The target is the biotin carboxyl carrier protein subunit of acetyl-CoA carboxylase from a Bacteroidota bacterium.

Target sequence: METEKKNKSLTIEGSKYLTHYTKKFKNRNQWVNPDERIIKAVLPGSIYKLSVKEGQKIKKGNTLFVYEAMKMRNHYIAPISGVIKKINVKEGQVFKKGEVLLEFE

Starting minibinder sequence: DELAVIRRLLAQNERMLARIKALARRTGEGSEEFRDFLREARKWLNQIRQEARQAKTRRERIEVKQQFTMLLKFNKQMLAKIIAALQ

Backbone model:
Amino acid sequence: METEKKNKSLTIEGSKYLTHYTKKFKNRNQWVNPDERIIKAVLPGSIYKLSVKEGQKIKKGNTLFVYEAMKMRNHYIAPISGVIKKINVKEGQVFKKGEVLLEFE
Amino acid sequence: DELAVIRRLLAQNERMLARIKALARRTGEGSEEFRDFLREARKWLNQIRQEARQAKTRRERIEVKQQFTMLLKFNKQMLAKIIAALQ
């Protein structure tokens, strides 16, 4: 079985080298297996504007949504390319840290 | 050293908040916006610092670094906003 590459968790931008091993290899390396297809809230906030729809093909770097935290708005940028599987939030919805906001296939 | 990265991110956030605070006072009665931001950002910084002290797994430390990095992004954005307001 080949390794799945790491999925980066919900990040702000810039690559974090959060790689993960996939199978029974030694894990003392910097291998990390976060699922980048799962987009989790890093801080609490609310959805100001959704920029994507379920089923839409997205390229890394495209905006997924605009959210508001600390009275400031920021674009959440897609960390990977892929197809949107599920959007777990609606515009105006308040979310907590760690809440799953959206998933890629 | 992963702990060194976390300590560096904490220090960056603290320096940024101190600079934001100093510049915000120069906006006069300034905006409640800047003071509200400082209050919330300090609250989050303290919470993330406590999580950093509790982090034992690689995943937990990764999440701590992500939180500090996102907070730093907001701090930089606010700093740019204050600087623009002072011009």

All structures and binding outcomes here are computational predictions, and none has been measured.

## Step 1: F74I

Is F74I, in the binder's third helix, predicted to improve on its parent, the starting design? Yes, it is an improvement.

Phe74 spreads across the target's Leu43, Tyr67, Ala69, Met70, Met72 and Asn74. Ile74 concentrates on the two methionines, and the binder shifts. A compact, branched side chain may let the helix settle better than the ring does, despite touching less of the target. F74I is carried forward into the new parent.

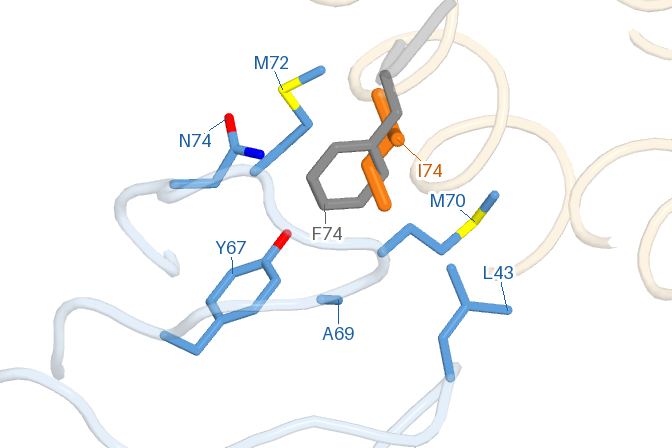
F74I beside the target's Leu43, Tyr67, Ala69, Met70, Met72 and Asn74, with the old side chain gray, the new one orange and target residues blue. Throughout, dashed lines are the polar contacts of just the one model drawn; the discussion ignores those that don't recur across predictions.

## Step 2: F37Q

Does F37Q, in the second helix, make a poorer predicted binder than the parent? Yes, a poorer one.

Phe37 rests against the target's Met70, whereas glutamine only grazes Met70, Lys71 and Met72. The binder's Lys81 picks up a contact with target Met72, but this apparently cannot replace a nonpolar ring lying against methionine. Phe37 stays.

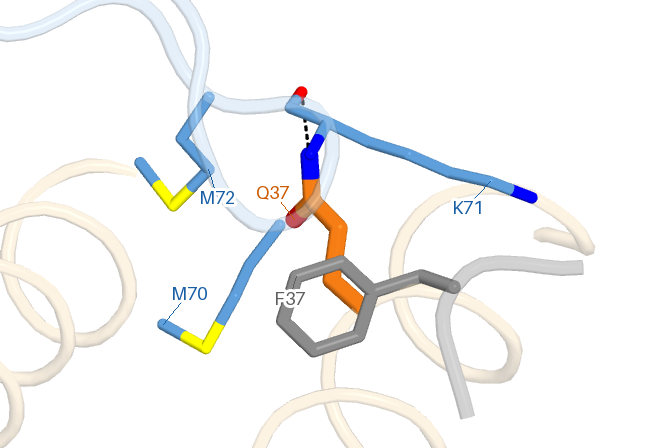
F37Q with the target's Met70, Lys71 and Met72.

## Step 3: Q77R

Is Q77R, in the third helix, likely to strengthen binding? No, it is predicted to weaken it.

Arginine does what Gln77 does, lying against the target's Met72 and hydrogen bonding to Asn74 and the backbone of Arg73. The binder's Ile74 even gains a contact with target Asn74. The contacts do not explain the loss, though a longer, charged side chain may be costlier to hold in place. Gln77 is retained.

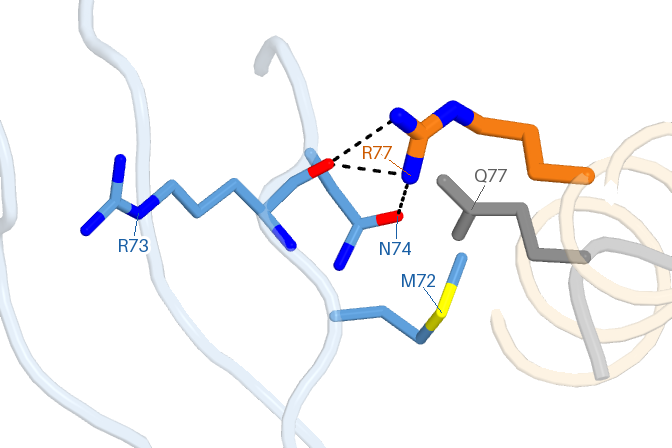
Q77R with the target's Met72, Arg73 and Asn74.

## Step 4: M78E

Do the predictions rank M78E above the parent? No, it is a large step backward.

Met78, in the third helix, packs against the target's Met72. With glutamate there, no reliable bound arrangement emerges, so new contacts cannot be read. The likely problem is a charge, which needs water or a polar partner, replacing one side of a hydrophobic contact. The parent keeps Met78.

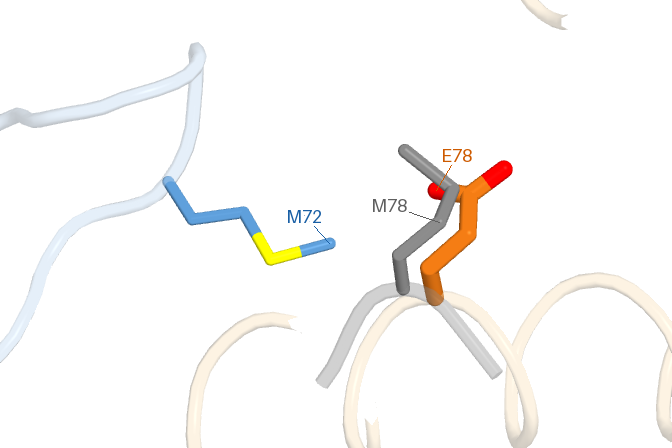
M78E with the target's Met72.

## Step 5: Q47E

Is the Q47E variant expected to bind more poorly than the parent? No, it is expected to bind better.

Gln47, in the second helix, only brushes the target's Lys97, and Glu47 has no persistent target contact. Direct contacts therefore do not account for the gain. Longer-range attraction between the new negative charge and that lysine is one possibility. Q47E joins F74I in the parent.

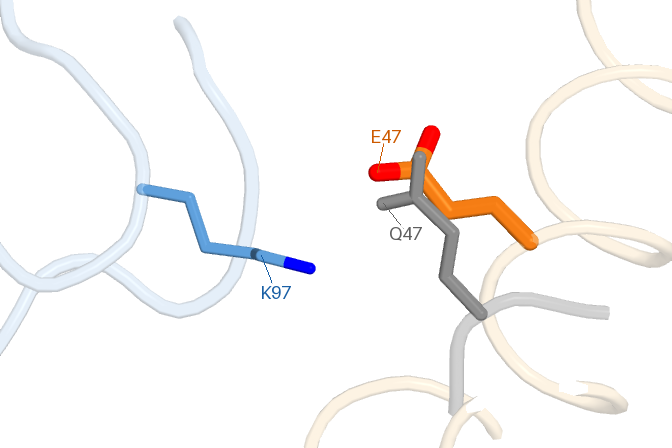
Q47E with the target's Lys97.

## Step 6: L71R

Is L71R, in the third helix, likely to tighten binding? No, the prediction is much weaker binding.

The binder's Leu71 lies against the target's Met70, and the arginine variant cannot be docked with confidence. A long, charged side chain probably suits this nonpolar spot badly, and it may also disturb packing between the binder's own helices. Leu71 remains.

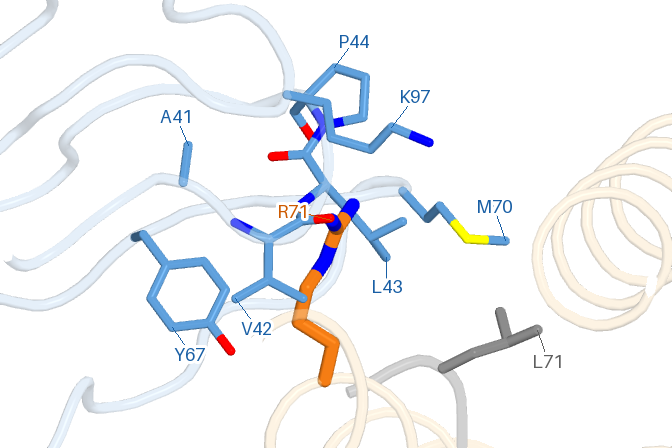
L71R laid onto the parent's pose, with target residues including Leu43, Tyr67 and Met70.

## Step 7: I74F

With Glu47 now present, is I74F a predicted improvement? No, it is a major setback.

Ile74 here touches the target's Ala69, Met70 and Met72. Phenylalanine reaches Leu43, Tyr67 and Asn74 as well, while the binder's Lys73 loses its packing against target Asn74. As in step 1, the broader footprint fares worse, suggesting that the ring keeps neighboring residues from seating well. Ile74 is kept.

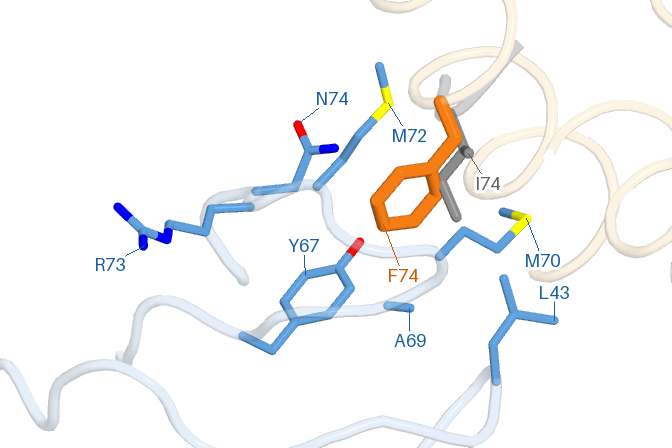
I74F with the target's Leu43, Tyr67, Ala69, Met70, Met72, Arg73 and Asn74.

## Step 8: E40R

Does E40R, in the second helix, give a poorer binder in the model? Yes, a far poorer one.

Both Glu40 and Arg40 pack against the target's Met70, but arginine brings a positive charge close to target Lys71. Repulsion there is a plausible cause, even though another like-charge pairing, binder Arg59 with target Lys40, disappears. The parent is unchanged.

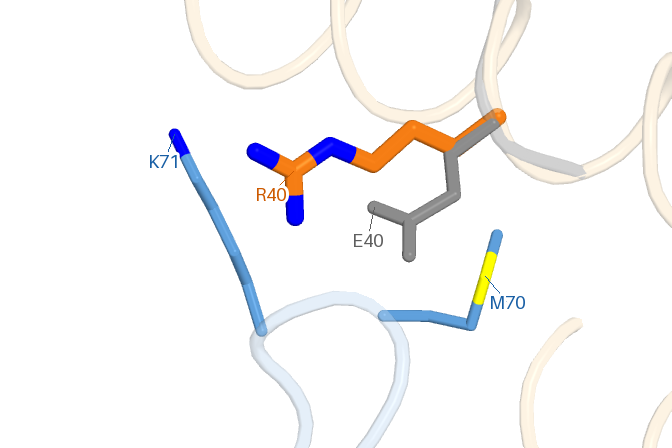
E40R with the target's Met70 and Lys71, the parent laid onto the variant's pose.

## Step 9: Q77E

Should Q77E be expected to strengthen binding? No, it probably weakens it greatly.

Glutamate is about the size of glutamine but lacks the amide NH₂ that can donate a hydrogen bond to a backbone carbonyl. The bonds to the target's Arg73 backbone and Asn74 vanish, leaving only glancing contact with Met72 and Asn74.

Nearby, binder Met70 gains target Tyr76, and binder Lys73 trades its packing on Asn74 for a hydrogen bond to the target's His75 backbone. Binder Ile74 loses target Ala69. These adjustments do not appear to make up for the amide, and Gln77 stays.

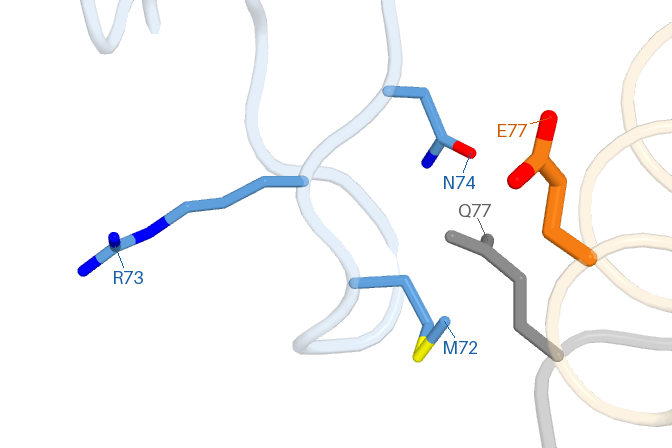
Q77E with the target's Met72, Arg73 and Asn74.

## Step 10: E47F

Is E47F computed to be an advance on the parent? No, it falls far behind.

Glu47 has no lasting contact with the target, yet phenylalanine in its place leaves the complex without a dependable pose. Glutamate leads glutamine here and is well ahead of phenylalanine, which suggests that the position favors a polar, ideally acidic, side chain. Contacts alone cannot confirm this. Glu47 is retained.

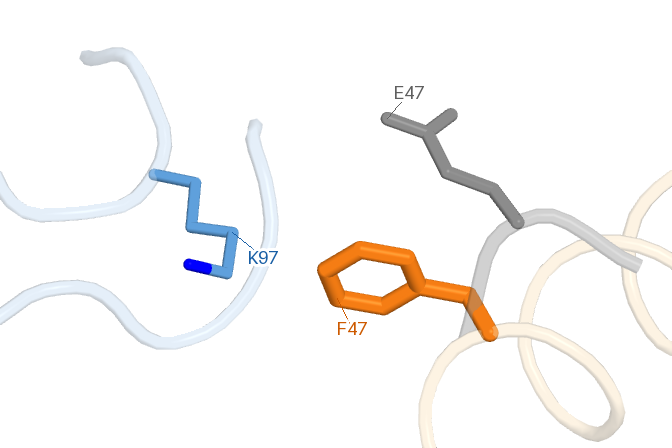
E47F with the target's Lys97.

## Step 11: W44L

Is the W44L variant a poorer predicted binder than the parent? No, it is a better one.

Trp44, in the second helix, covers the target's Leu43 and Pro44. Leucine keeps only Leu43, but the binder moves and its Gln67 now packs against Leu43 too. Removing the bulky indole may let the helices fit this target loop more snugly while preserving a hydrophobic contact. W44L is carried forward alongside F74I and Q47E.

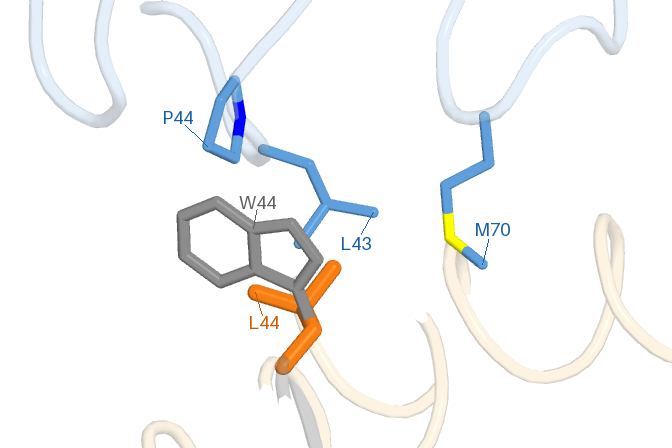
W44L with the target's Leu43, Pro44 and Met70, the parent laid onto the variant's pose.

## Step 12: Q66E

Is Q66E, in the third helix, likely to strengthen binding? No, it is predicted to be about neutral.

Gln66 leans on the target's Val42. Glutamate makes only light contact with that valine, and the binder shifts. This contact seems to contribute little, and the added charge brings no evident benefit. The parent keeps Gln66.

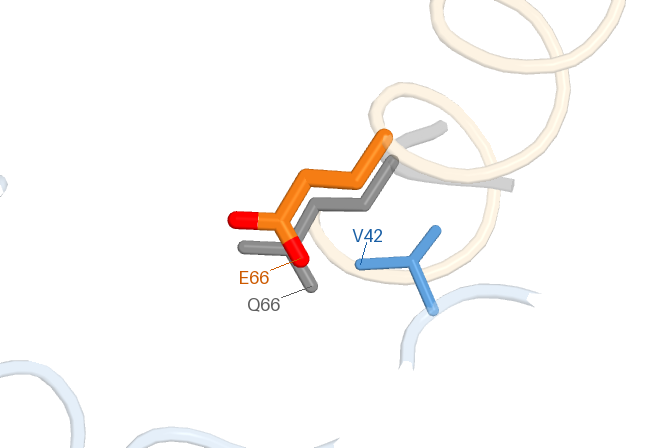
Q66E with the target's Val42.

## Step 13: R61P

Does R61P improve on the parent in the predictions? No, it is a long step backward.

Neither Arg61 nor Pro61 has a stable target contact, yet the variant binds in a different pose in the model. The position lies in the third helix, where proline restricts the backbone and cannot donate the usual helical hydrogen bond. It may distort the helix that carries much of the interface. The substitution is dropped.

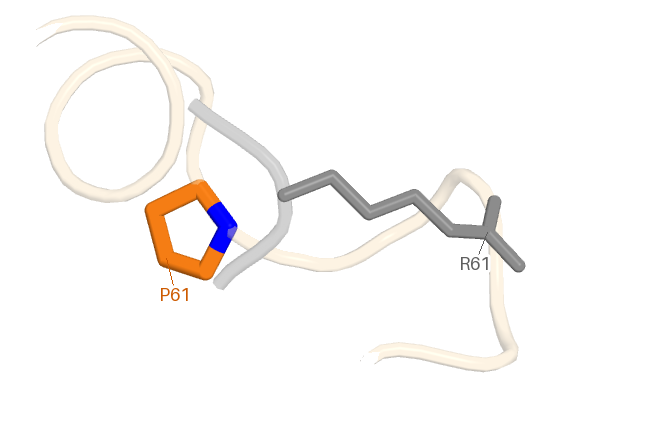
R61P with the parent laid onto the variant's pose and no target residue near enough to draw.

## Step 14: K73L

Is K73L expected to make a poorer binder? Yes, a poorer one.

Lys73, in the third helix, packs against the target's Asn74. Leucine does so too, although the binder shifts, and the contacts offer no clear explanation. Lysine may suit this polar neighbor because it combines a packing surface with a tip that is comfortable in water. Lys73 remains.

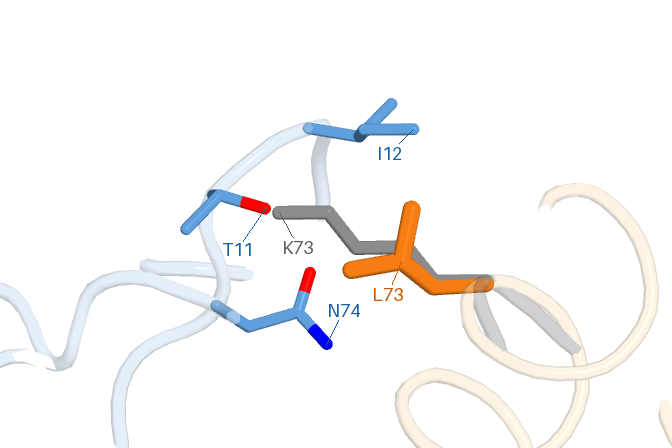
K73L with the target's Thr11, Ile12 and Asn74, the parent laid onto the variant's pose.

## Step 15: K56D

Is K56D likely to increase affinity? No, the computed outcome is about the same.

Position 56 lies in the loop between the binder's second and third helices, and neither lysine nor aspartate holds a contact with the target. The pose moves, but reversing the charge seems to matter little. The parent is unchanged.

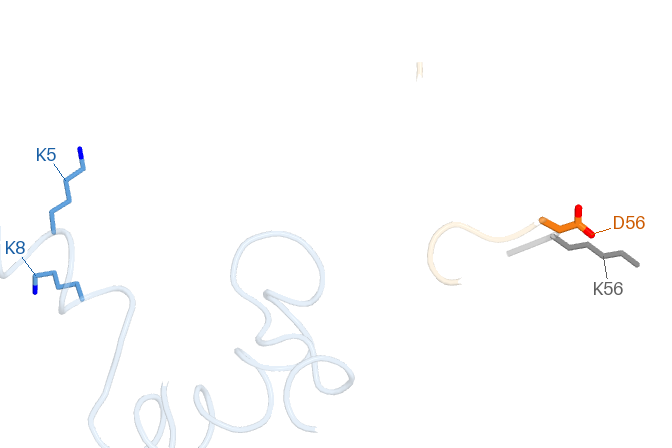
K56D with the target's Lys5 and Lys8.

## Step 16: K56H

Is K56H a predicted improvement on the parent? No, the two are roughly equal.

Histidine likewise finds no regular partner on the target, and again the binder shifts. Similar results with lysine, aspartate and histidine suggest a tolerant loop position. Lys56 is kept.

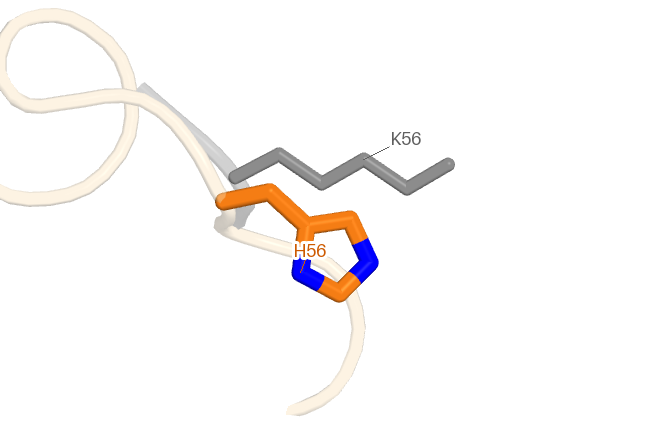
K56H with the parent laid onto the variant's pose and no target residue within drawing range.

## Step 17: Q77S

Does the model make Q77S a poorer binder than the parent? Yes, much poorer.

Serine retains a hydrogen bond to the target's Asn74 but loses glutamine's packing on Met72 and its bond to the Arg73 backbone. As the binder shifts, its Phe37 and Lys81 reach target Met72, while its Lys73 slips off Asn74.

Serine is probably too short for the full job. Among the residues tried here, only glutamine combines sufficient reach and a hydrogen bond donor with no charge. It stays.

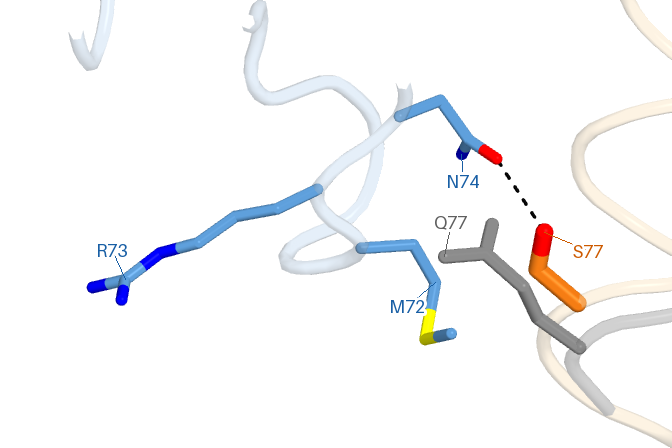
Q77S with the target's Met72, Arg73 and Asn74.

## Step 18: R61A

Is R61A likely to strengthen binding? No, it is probably neutral.

Alanine, like arginine, makes no sustained target contact from this position. Since the helix-friendly alanine is tolerated, the loss in step 13 probably reflects proline's effect on the backbone rather than removal of the arginine. The parent stands.

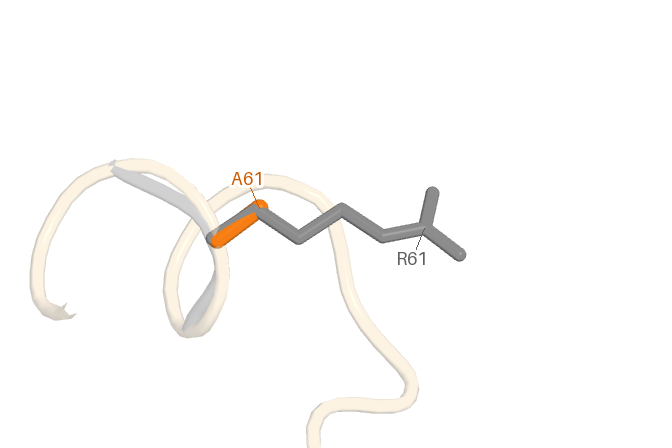
R61A with the parent laid onto the variant's pose and no target residue close enough to show.

## What the target wants

The best design overall carries W44L, Q47E and F74I. It is predicted to bind far better than the starting design, with a confidently modelled interface.

Final sequence: DELAVIRRLLAQNERMLARIKALARRTGEGSEEFRDFLREARKLLNEIRQEARQAKTRRERIEVKQQFTMLLKINKQMLAKIIAALQ

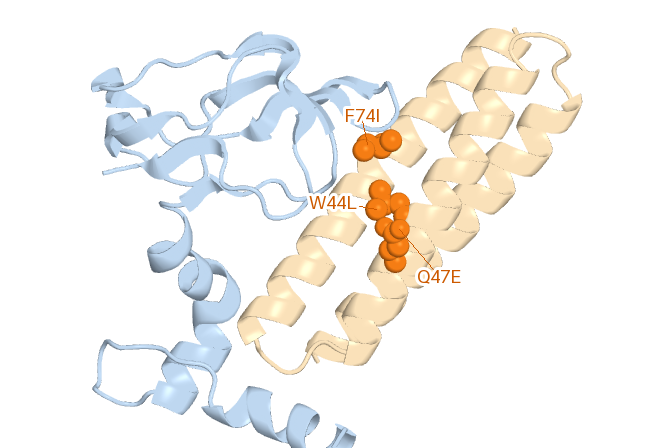
The final complex, with the target pale blue, the binder pale orange and side chains that differ from the start as orange spheres.

The predictions favor hydrophobic cover for the target's Met70 and Met72, supplied by the binder's Phe37, Ile74 and Met78. Binder Leu71 is also worth keeping, although it is not a clear contact in the final model. On the neighboring patch, binder Leu44 meets target Leu43, and binder Met70, never varied, rests on Val42, Leu43, Tyr67 and Tyr76. Medium-sized aliphatic side chains do better than large rings at binder positions 44 and 74, even though the rings touch more.

Along the target strand containing Arg73 and Asn74, the predictions favor glutamine at binder position 77, which both packs and hydrogen bonds, and lysine over leucine at 73. They favor glutamate at binder positions 40 and 47, near the target's Lys71 and Lys97 respectively. Binder Glu51 and Gln67 also engage Lys97, and binder Arg59 pairs with target Asp35, but their contributions are untested.

The changes to avoid in the binder, according to the predictions, are polar or charged replacements like those tried at 37, 71 and 78, a positive charge at 40, phenylalanine at 47 and proline within the third helix. Positions 56 and 66 tolerate the substitutions tried, as 61 does alanine, but none of these brings a predicted gain.